The target was the HTH-type transcriptional regulator SarZ from Finegoldia magna.

Target sequence: MNTKKSMAVYIYMSRVINTLRRENNKLILKHNLTLGQFAVMEALYSKGRLSTGEVMEKILSTSGNIPVIVKNLEKDGFITRKQDEADKRRYILDLTDKGKDLMDEIVPENLKFMDELISLWDDEDKKELIILMNKFRRKYEEENFE

Starting minibinder: NNISLEEFLKKLKPKFPKLAKEYLKKAEKSKDKGFVDDVLEEAMEFAVNDLLDESFPIDEDTDEETFENYFEHKRKGIKLMKKEKKEFLKQ

Co-folded model of the target and the binder:
């Protein structure tokens, strides 16, 4: 196993993610949201109602802040939080009309911005990256790490 | 070419308040405590990561000592940023 190559891959992937998040943050702050707040709202926007646990599973932000972010979004009127009637241990999150309206504005703008940034890689680069990332995912699932 | 830990922390210390102020200025929302706290956590993360990226030219030939220094600087940088966040909130 070549530790140097493995760590270089890890750091370079981290740098790409940090660059994407930093540039994305510039756009999201214009709309008075943090990246964490946007991530929570985007999950609900794309998937509909979710439990807090499901939101935590679907987003890439630090999971340590999600409960605080949810409280702040609820306080600001962007989401509702209700105890699940079927399972009282769960809280179900949903966008309010205010939240939906904001996401209707931001999401198209954000998709265009992210496409422009990621297009620093041409189409062949993107194809190769997707192949390598899927190769890792398939091998991870195959190994099952059980 | 490796930045010393002392020099790294010295460069990092002013980056956080500068970045925090920039981010808060870009947001038009009233500066309630919850929003400000979230913004400051993100500013801390970006300040450390941006300086690490500037300070450590990493490639596949980079020696293990450089990787060890990278992670030590990151850990110590995060510790410093938590302290600086507390100082920023006092103002």
């Amino acid at each position: 196993m070549n530790t140097k190559k493995s760590m270089a891959v890890y750091i370079y992937m981290s740098r790409v993610i940090n660059t994407l998040r930093r540039e994305n943050n510039k756009l999201i702050l214009k709309h008075n949201l943090t990246l964490g707040q946007f991530a929570v709202m985007e999950a609900l926007y794309s998937k509909g109602r979710l439990s807090t646990g499901e939101v935590m599973e679907k987003i890439l932000s630090t999971s340590g802040n999600i409960p605080v972010i949810v409280k702040n979004l609820e306080k600001d009127g962007f989401i509702t939080r209700k105890q699940d009637e079927a399972d009282k241990r769960r809280y179900i999150l949903d966008l309010t009309d205010k939240g939906k309206d904001l996401m209707d504005e931001i999401v198209p703008e954000n998709l265009k911005f992210m496409d422009e940034l990621i297009s620093l890689w041409d189409d062949e680069d993107k194809k190769e990256l997707i192949i390598l990332m899927n190769k890792f995912r398939r091998k991870y699932e195959e190994e099952n790490f059980e | 070419n490796n930045i010393s830990l002392e020099e790294f922390l010295k460069k990092l210390k002013p980056k956080f308040p500068k970045l925090a102020k920039e981010y808060l200025k870009k947001a038009e929302k009233s500066k309630d405590k919850g929003f400000v706290d979230d913004v400051l956590e993100e500013a801390m993360e970006f300040a450390v990561n941006d300086l690490l990226d500037e300070s450590f030219p990493i490639d596949e030939d980079t020696d293990e000592e450089t990787f060890e220094n990278y992670f030590e600087h990151k850990r110590k940088g995060i510790k410093l940023m938590k302290k600086e966040k507390k100082e920023f909130l006092k103002q």

All structures and effects on binding described here were computed, not measured.

The first mutant was Y23A+K29Y+D50E+Y70R. In the starting binder, Y23 lay against target L29 and Y70 against target I11. Binder K29 contacted target N32 and formed a salt bridge with D76, while binder D50 hydrogen-bonded to target N18 and paired with R22. Predicted affinity was lower, and the starting design remained the baseline. No reliable bound arrangement emerged. Losing two aromatic contacts and a charge pair could explain this, but no single mutation could be blamed.

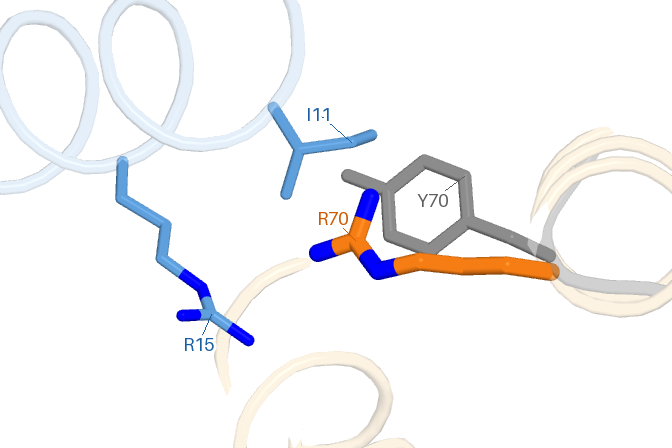
Binder Y70R beside target I11 and R15, with the old side chain in gray, the new one in orange and target residues in blue. Dashes in these pictures mark polar contacts in a single prediction; the text follows the consensus of the predictions, so the two can differ.

G34Q added a side chain in the binder's second helix, where glycine only grazed target N72. Predicted affinity was essentially unchanged, and the mutation was not kept. The glutamine rested against target V68 and N72, so additional contact did not by itself bring an advantage.

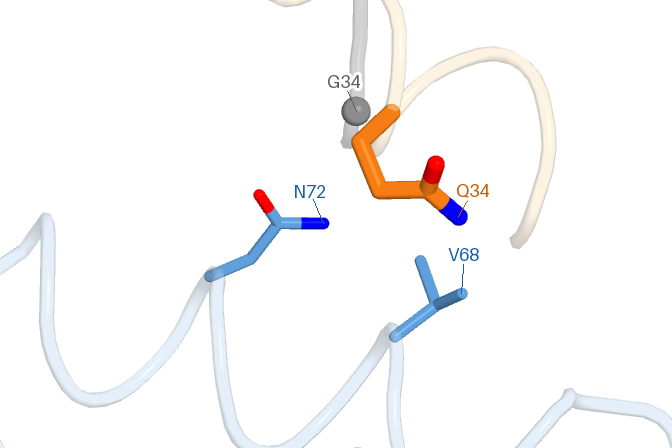
Binder G34Q with target V68 and N72.

A27S altered a binder loop residue that lightly touched target L29 and N32. It was predicted to boost binding and entered the baseline. The serine hydrogen-bonded to target N32, suggesting that a small hydroxyl group suited the neighboring amide better than a methyl group alone.

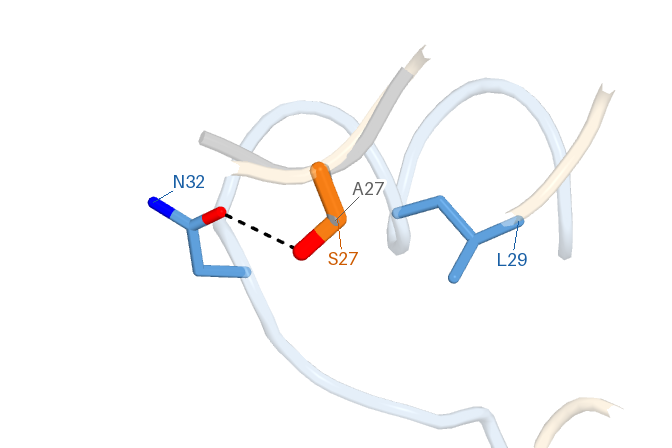
Binder A27S with target L29 and N32.

E28D shortened the adjacent loop residue, which made a backbone hydrogen bond to target N32. Predicted affinity was higher, and D28 was carried forward with S27. The backbone bond persisted, and hydrogen bonds appeared elsewhere, from the backbone of binder G34 to target N72 and from binder E45 to target S63. With the charge and local contact preserved, the benefit may have come from a subtle reseating of the binder.

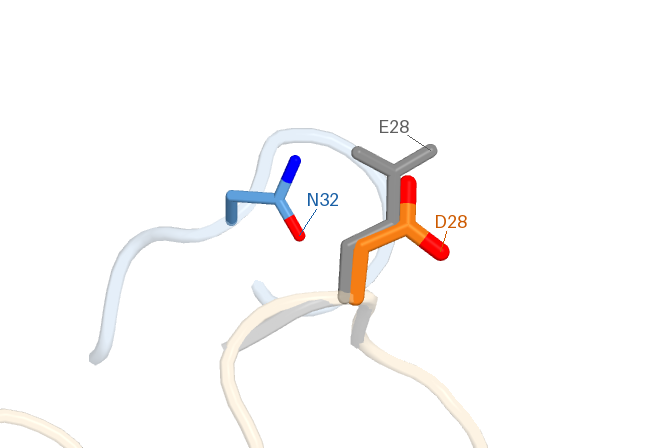
Binder E28D with target N32.

E64N removed a charge from the binder's third helix, at a position with no persistent target contact. Predicted binding stayed about level, and the baseline stood. The asparagine only brushed target T3 and K4, while binder D50 lost its hydrogen bond to target N18. Position 64 was probably too peripheral to matter much.

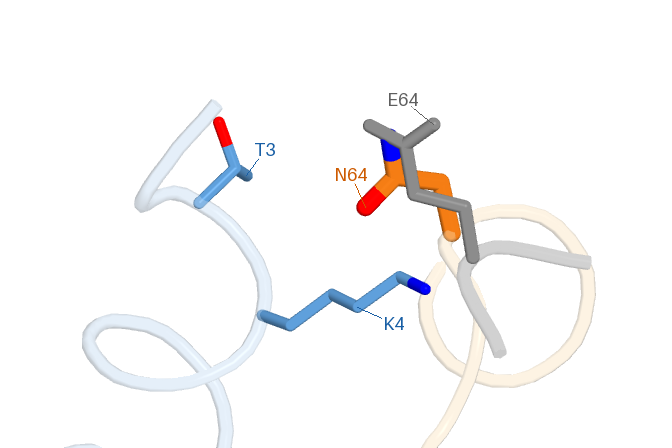
Binder E64N with target T3 and K4.

D32N neutralized a binder loop aspartate that sat near another negative charge, target D76. The mutation had little effect on predicted affinity and was set aside. The asparagine made only glancing contact with target N32 and D76, but its surroundings rearranged. Binder F35 gained contacts with target L29 and D76, and binder D37 hydrogen-bonded to target N72. Meanwhile, binder D28 and K29 lost contacts with target N32, and K29 lost its salt bridge to target D76. These losses may have offset the new contacts and any relief from repulsion.

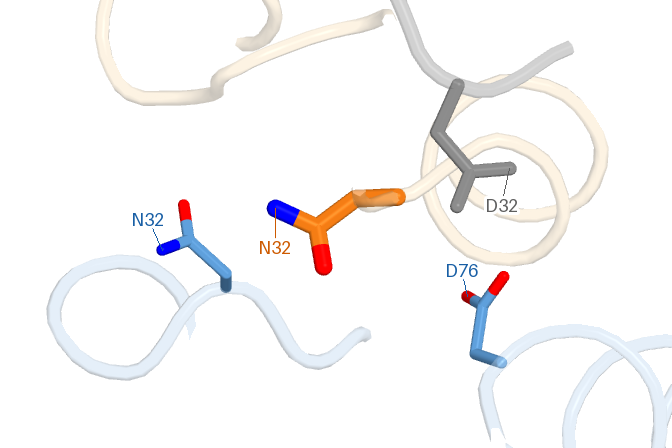
Binder D32N with target N32 and D76, the old binder superimposed on the new pose.

F67K replaced an aromatic ring in the third helix that nestled among target K4, M7, A8 and I11. The change was predicted to diminish binding, so F67 stayed. Lysine scarcely reached target T3 and K4, and binder I58 lost its packing against target A8. A new backbone hydrogen bond from I58 to target R15 and a salt bridge from binder E60 to target K5 apparently could not make up for uncovering this largely nonpolar patch.

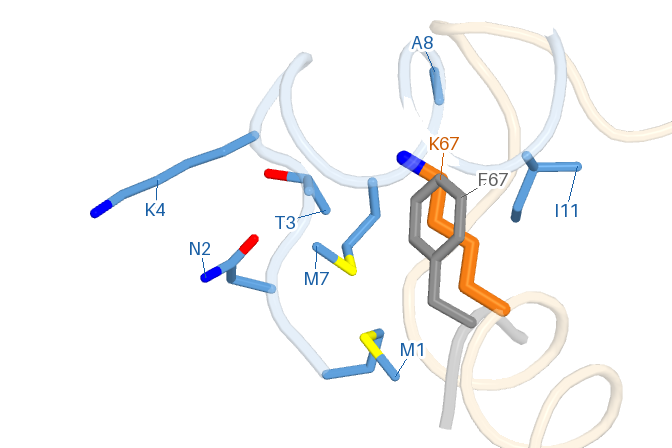
Binder F67K with the target's N-terminal residues, including K4, M7, A8 and I11.

V39F+N49G+I58E+F71L spanned two helices and the loop between them. Binder V39 had skimmed target L29 and T34, and binder N49 had hydrogen-bonded to target N18. Binder I58 had contacted target A8, I11, Y12 and R15, and binder F71 had covered target M7, Y10 and I11. Predicted affinity was much the same, and none of the mutations was retained. F39, G49 and L71 made only marginal contacts, while E58 leaned on target Y12. Elsewhere, binder E45 lost its links to target R21 and S63, but binder F35, D38 and D59 gained contacts with target L29, I69 and Y12, respectively. Gains and losses plausibly balanced.

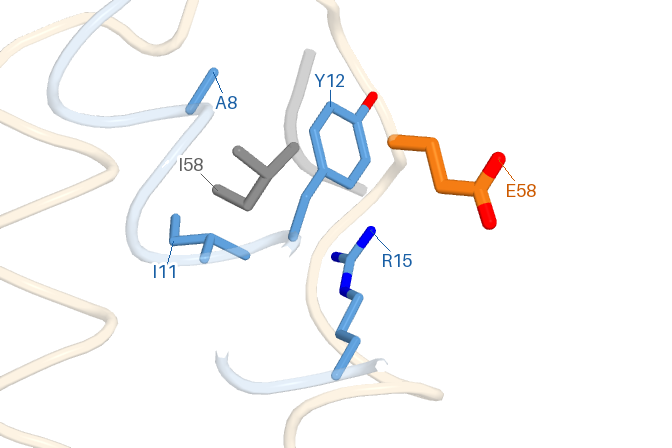
Binder I58E with target A8, I11, Y12 and R15.

F35P changed a residue early in the second helix whose ring lay across target N32, L33 and T34. Predicted affinity was far lower, and the mutant was dropped. It could not be placed on the target with confidence. Proline removed the broad aromatic surface and may also have distorted the local backbone.

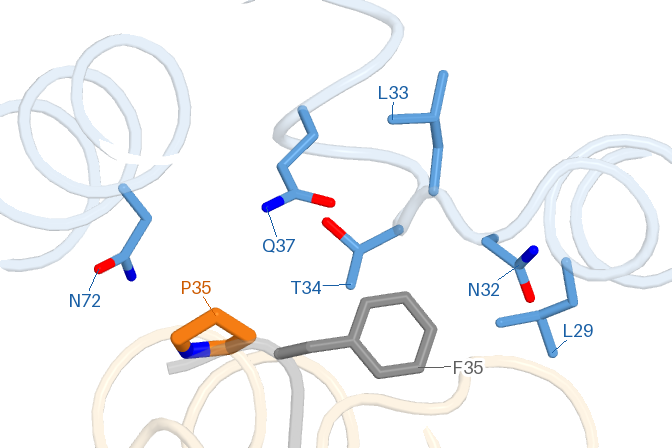
Binder F35P with target residues including N32, L33 and T34.

K29S shortened the binder loop lysine that rested on target N32 and paired with D76. This was predicted to diminish binding sharply, and the lysine was kept. No dependable complex was obtained. Serine lacked both the reach and the charge of lysine, and either might have mattered. The salt bridge alone was an incomplete explanation, since the D32N mutant had lost it with little net effect.

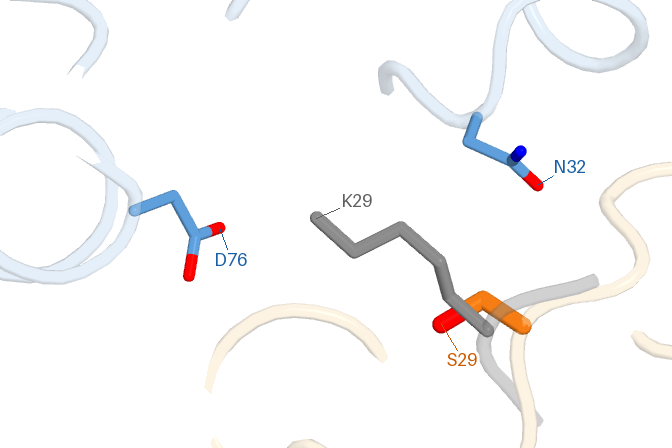
Binder K29S with target N32 and D76.

D28N+K29L+D53Y+I58T involved both ends of the interface. At one, binder D28 and K29 had engaged target N32, with K29 also reaching target D76. At the other, binder D53 had formed a salt bridge with target R15, and binder I58 had contacted target A8, I11, Y12 and R15. The mutant had much lower predicted affinity and was discarded, with no trustworthy model of its contacts. Losing K29 might have sufficed, given K29S, although the other mutations could have contributed.

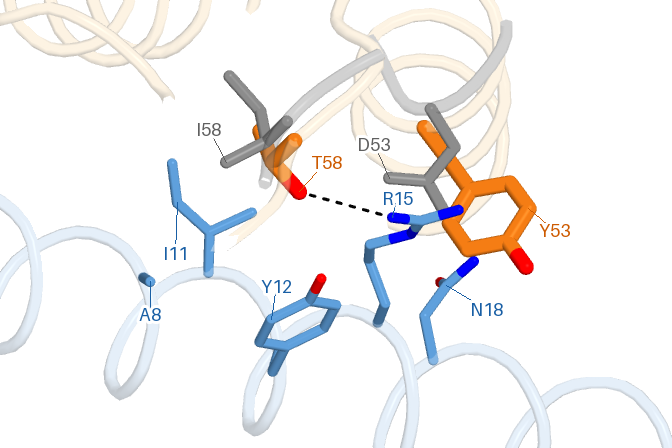
Binder I58T and D53Y with target A8, I11, Y12, R15 and N18.

E42L+F46L+L52F+D61Q centered on the second helix. Binder E42 had lain against target T34 and L35 and hydrogen-bonded to the backbone of L35 and G36, while binder F46 had covered target R21, R22, N25 and L35. Binder L52 and D61 had only grazed target R15 and K4, respectively. Predicted affinity fell steeply, leaving the baseline in place. The binding mode was uncertain. Leucine's inability to accept the glutamate's hydrogen bonds was one plausible cause, and loss of the F46 ring was another.

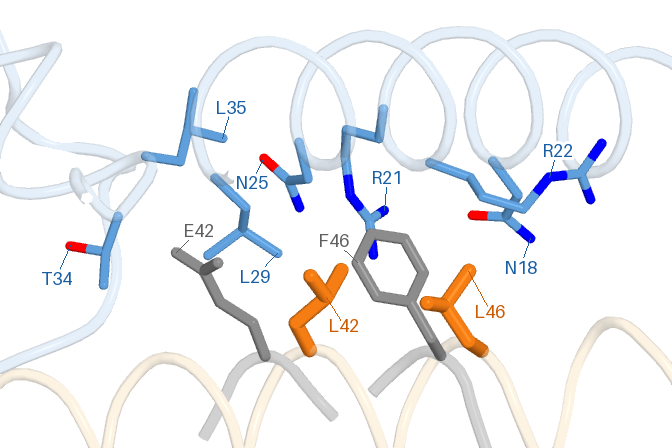
Binder E42L and F46L with target residues including R21, R22, N25, T34 and L35.

Y23Q exchanged the tyrosine in the first helix that leaned on target L29. Predicted binding hardly moved, and the tyrosine stayed. Glutamine maintained that contact, although binder F46 lost its contact with target L35. An aromatic ring thus seemed dispensable at position 23.

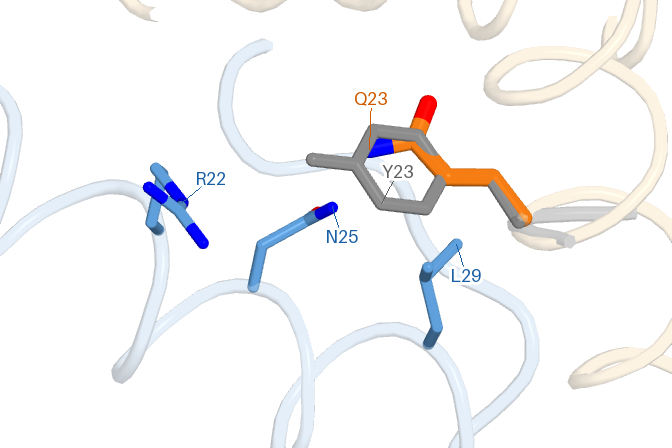
Binder Y23Q with target R22, N25 and L29.

D38L put a nonpolar side chain in the second helix, where aspartate had touched target T34. Predicted affinity was higher, and L38 joined the baseline. The leucine fitted against target T34, Q37, I69 and N72, although the backbone bond from binder G34 to target N72 disappeared. Leucine probably covered this uncharged surface more fully while avoiding the cost of stripping water from a carboxylate.

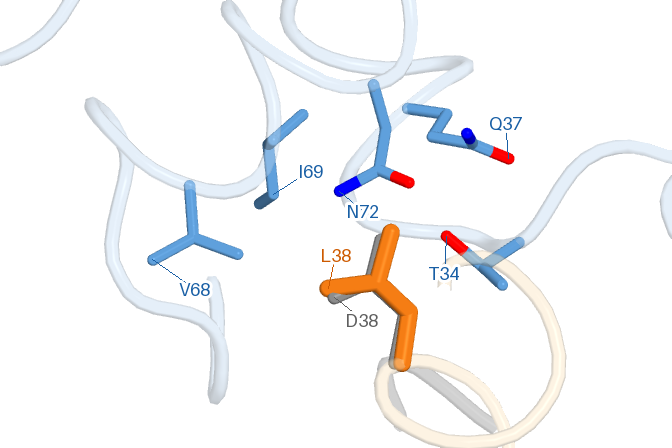
Binder D38L with target T34, Q37, V68, I69 and N72.

P14K+K26L+D59T+I78Q came next. Binder K26, in the first helix, had rested on target L29, binder D59 had brushed target A8 and Y12, and P14 and I78 had made no lasting target contact. The combination was predicted to boost binding, and all four mutations were adopted. Binder L26 now spread across target K26, L29 and K30, while the other three positions remained marginal or out of contact. Binder F46 lost its contact with target L35. Leucine may have suited the nonpolar stems of the target lysines and removed a like charge from their vicinity, but K26L was never tested alone.

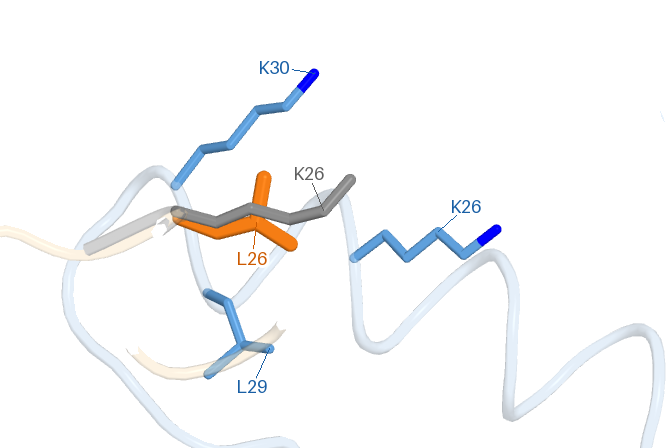
Binder K26L with target K26, L29 and K30.

F35S substituted a small polar side chain for the ring lying on target N32, L33 and T34. It was predicted to diminish binding greatly and was rejected. The serine hydrogen-bonded to target N72, but the ring's packing was gone, as were contacts from binder S27 to target N32 and from binder E42 to target L35. The similar outcomes for serine and proline pointed to loss of the ring as the shared cause.

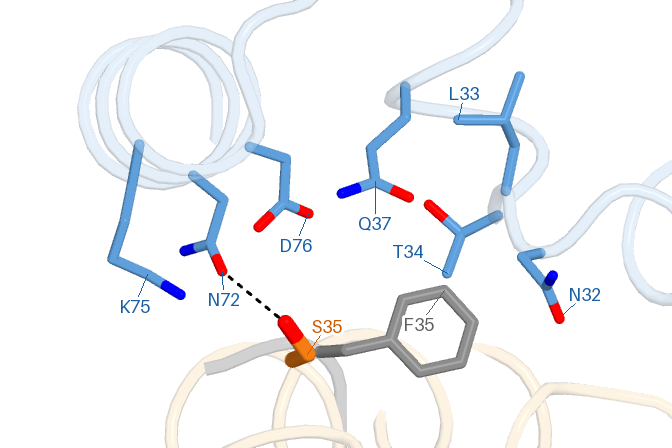
Binder F35S with target residues including N32, L33, T34 and N72.

L26A+E42P+E45R+F56E changed residues along the length of the interface. Binder L26 had covered target K26, L29 and K30, and binder E42 had engaged target T34, L35 and G36. Binder E45 had paired with target R21 and hydrogen-bonded to S63, while the backbone of binder F56 had bonded to target R15. Predicted affinity was far lower, and the baseline held. No convincing bound structure was found. Proline may have disrupted the second helix and its hydrogen bonds to the target, and R45 may have repelled target R21, but the effects could not be separated.

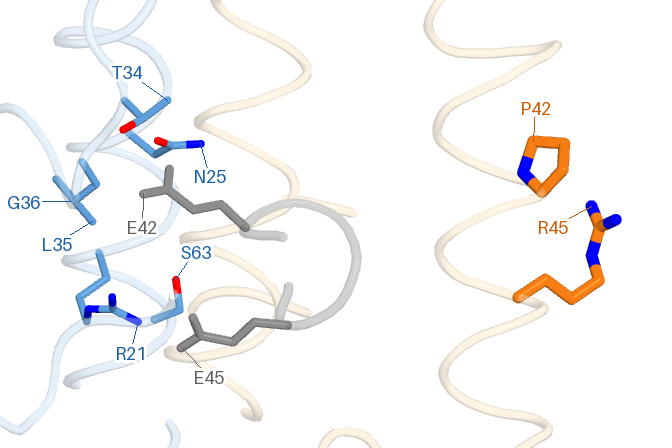
Binder E42P and E45R with target R21, N25, T34, L35, G36 and S63, the mutant superimposed on the earlier design's pose.

The best design overall was A27S+E28D+D38L+P14K+K26L+D59T+I78Q, whose predicted affinity was far higher than that of the starting binder and whose interface was modelled with confidence.

Final sequence: NNISLEEFLKKLKKKFPKLAKEYLKLSDKSKDKGFVDLVLEEAMEFAVNDLLDESFPITEDTDEETFENYFEHKRKGQKLMKKEKKEFLKQ

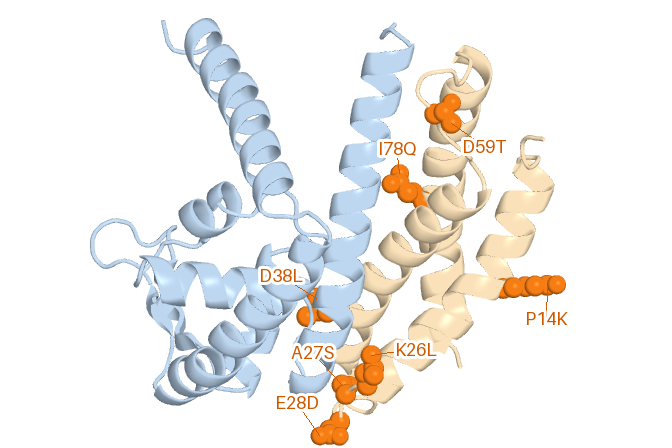
The final complex, with the target in pale blue, the binder in pale orange and side chains that differ from the start as orange spheres.

Against SarZ, the predictions favored phenylalanine at binder position 35 over the target's N32–T34 loop, leucine at 38 beside target Q37 and I69, and phenylalanine at 67 on the patch around target M7, A8 and I11. In the binder loop facing target N32 and D76, they favored serine at 27, aspartate at 28 and lysine at 29. Support was less direct, coming from combined mutations and modelled contacts, for leucine at 26, glutamate at 42 against the target backbone, and acidic residues at 45, 50 and 53 opposite target R21, R22 and R15. The predictions argued against replacing binder F35 with serine or proline, shortening K29 to serine or putting lysine at 67, and showed no clear gain from the amide side chains tried at 23, 32, 34 and 64.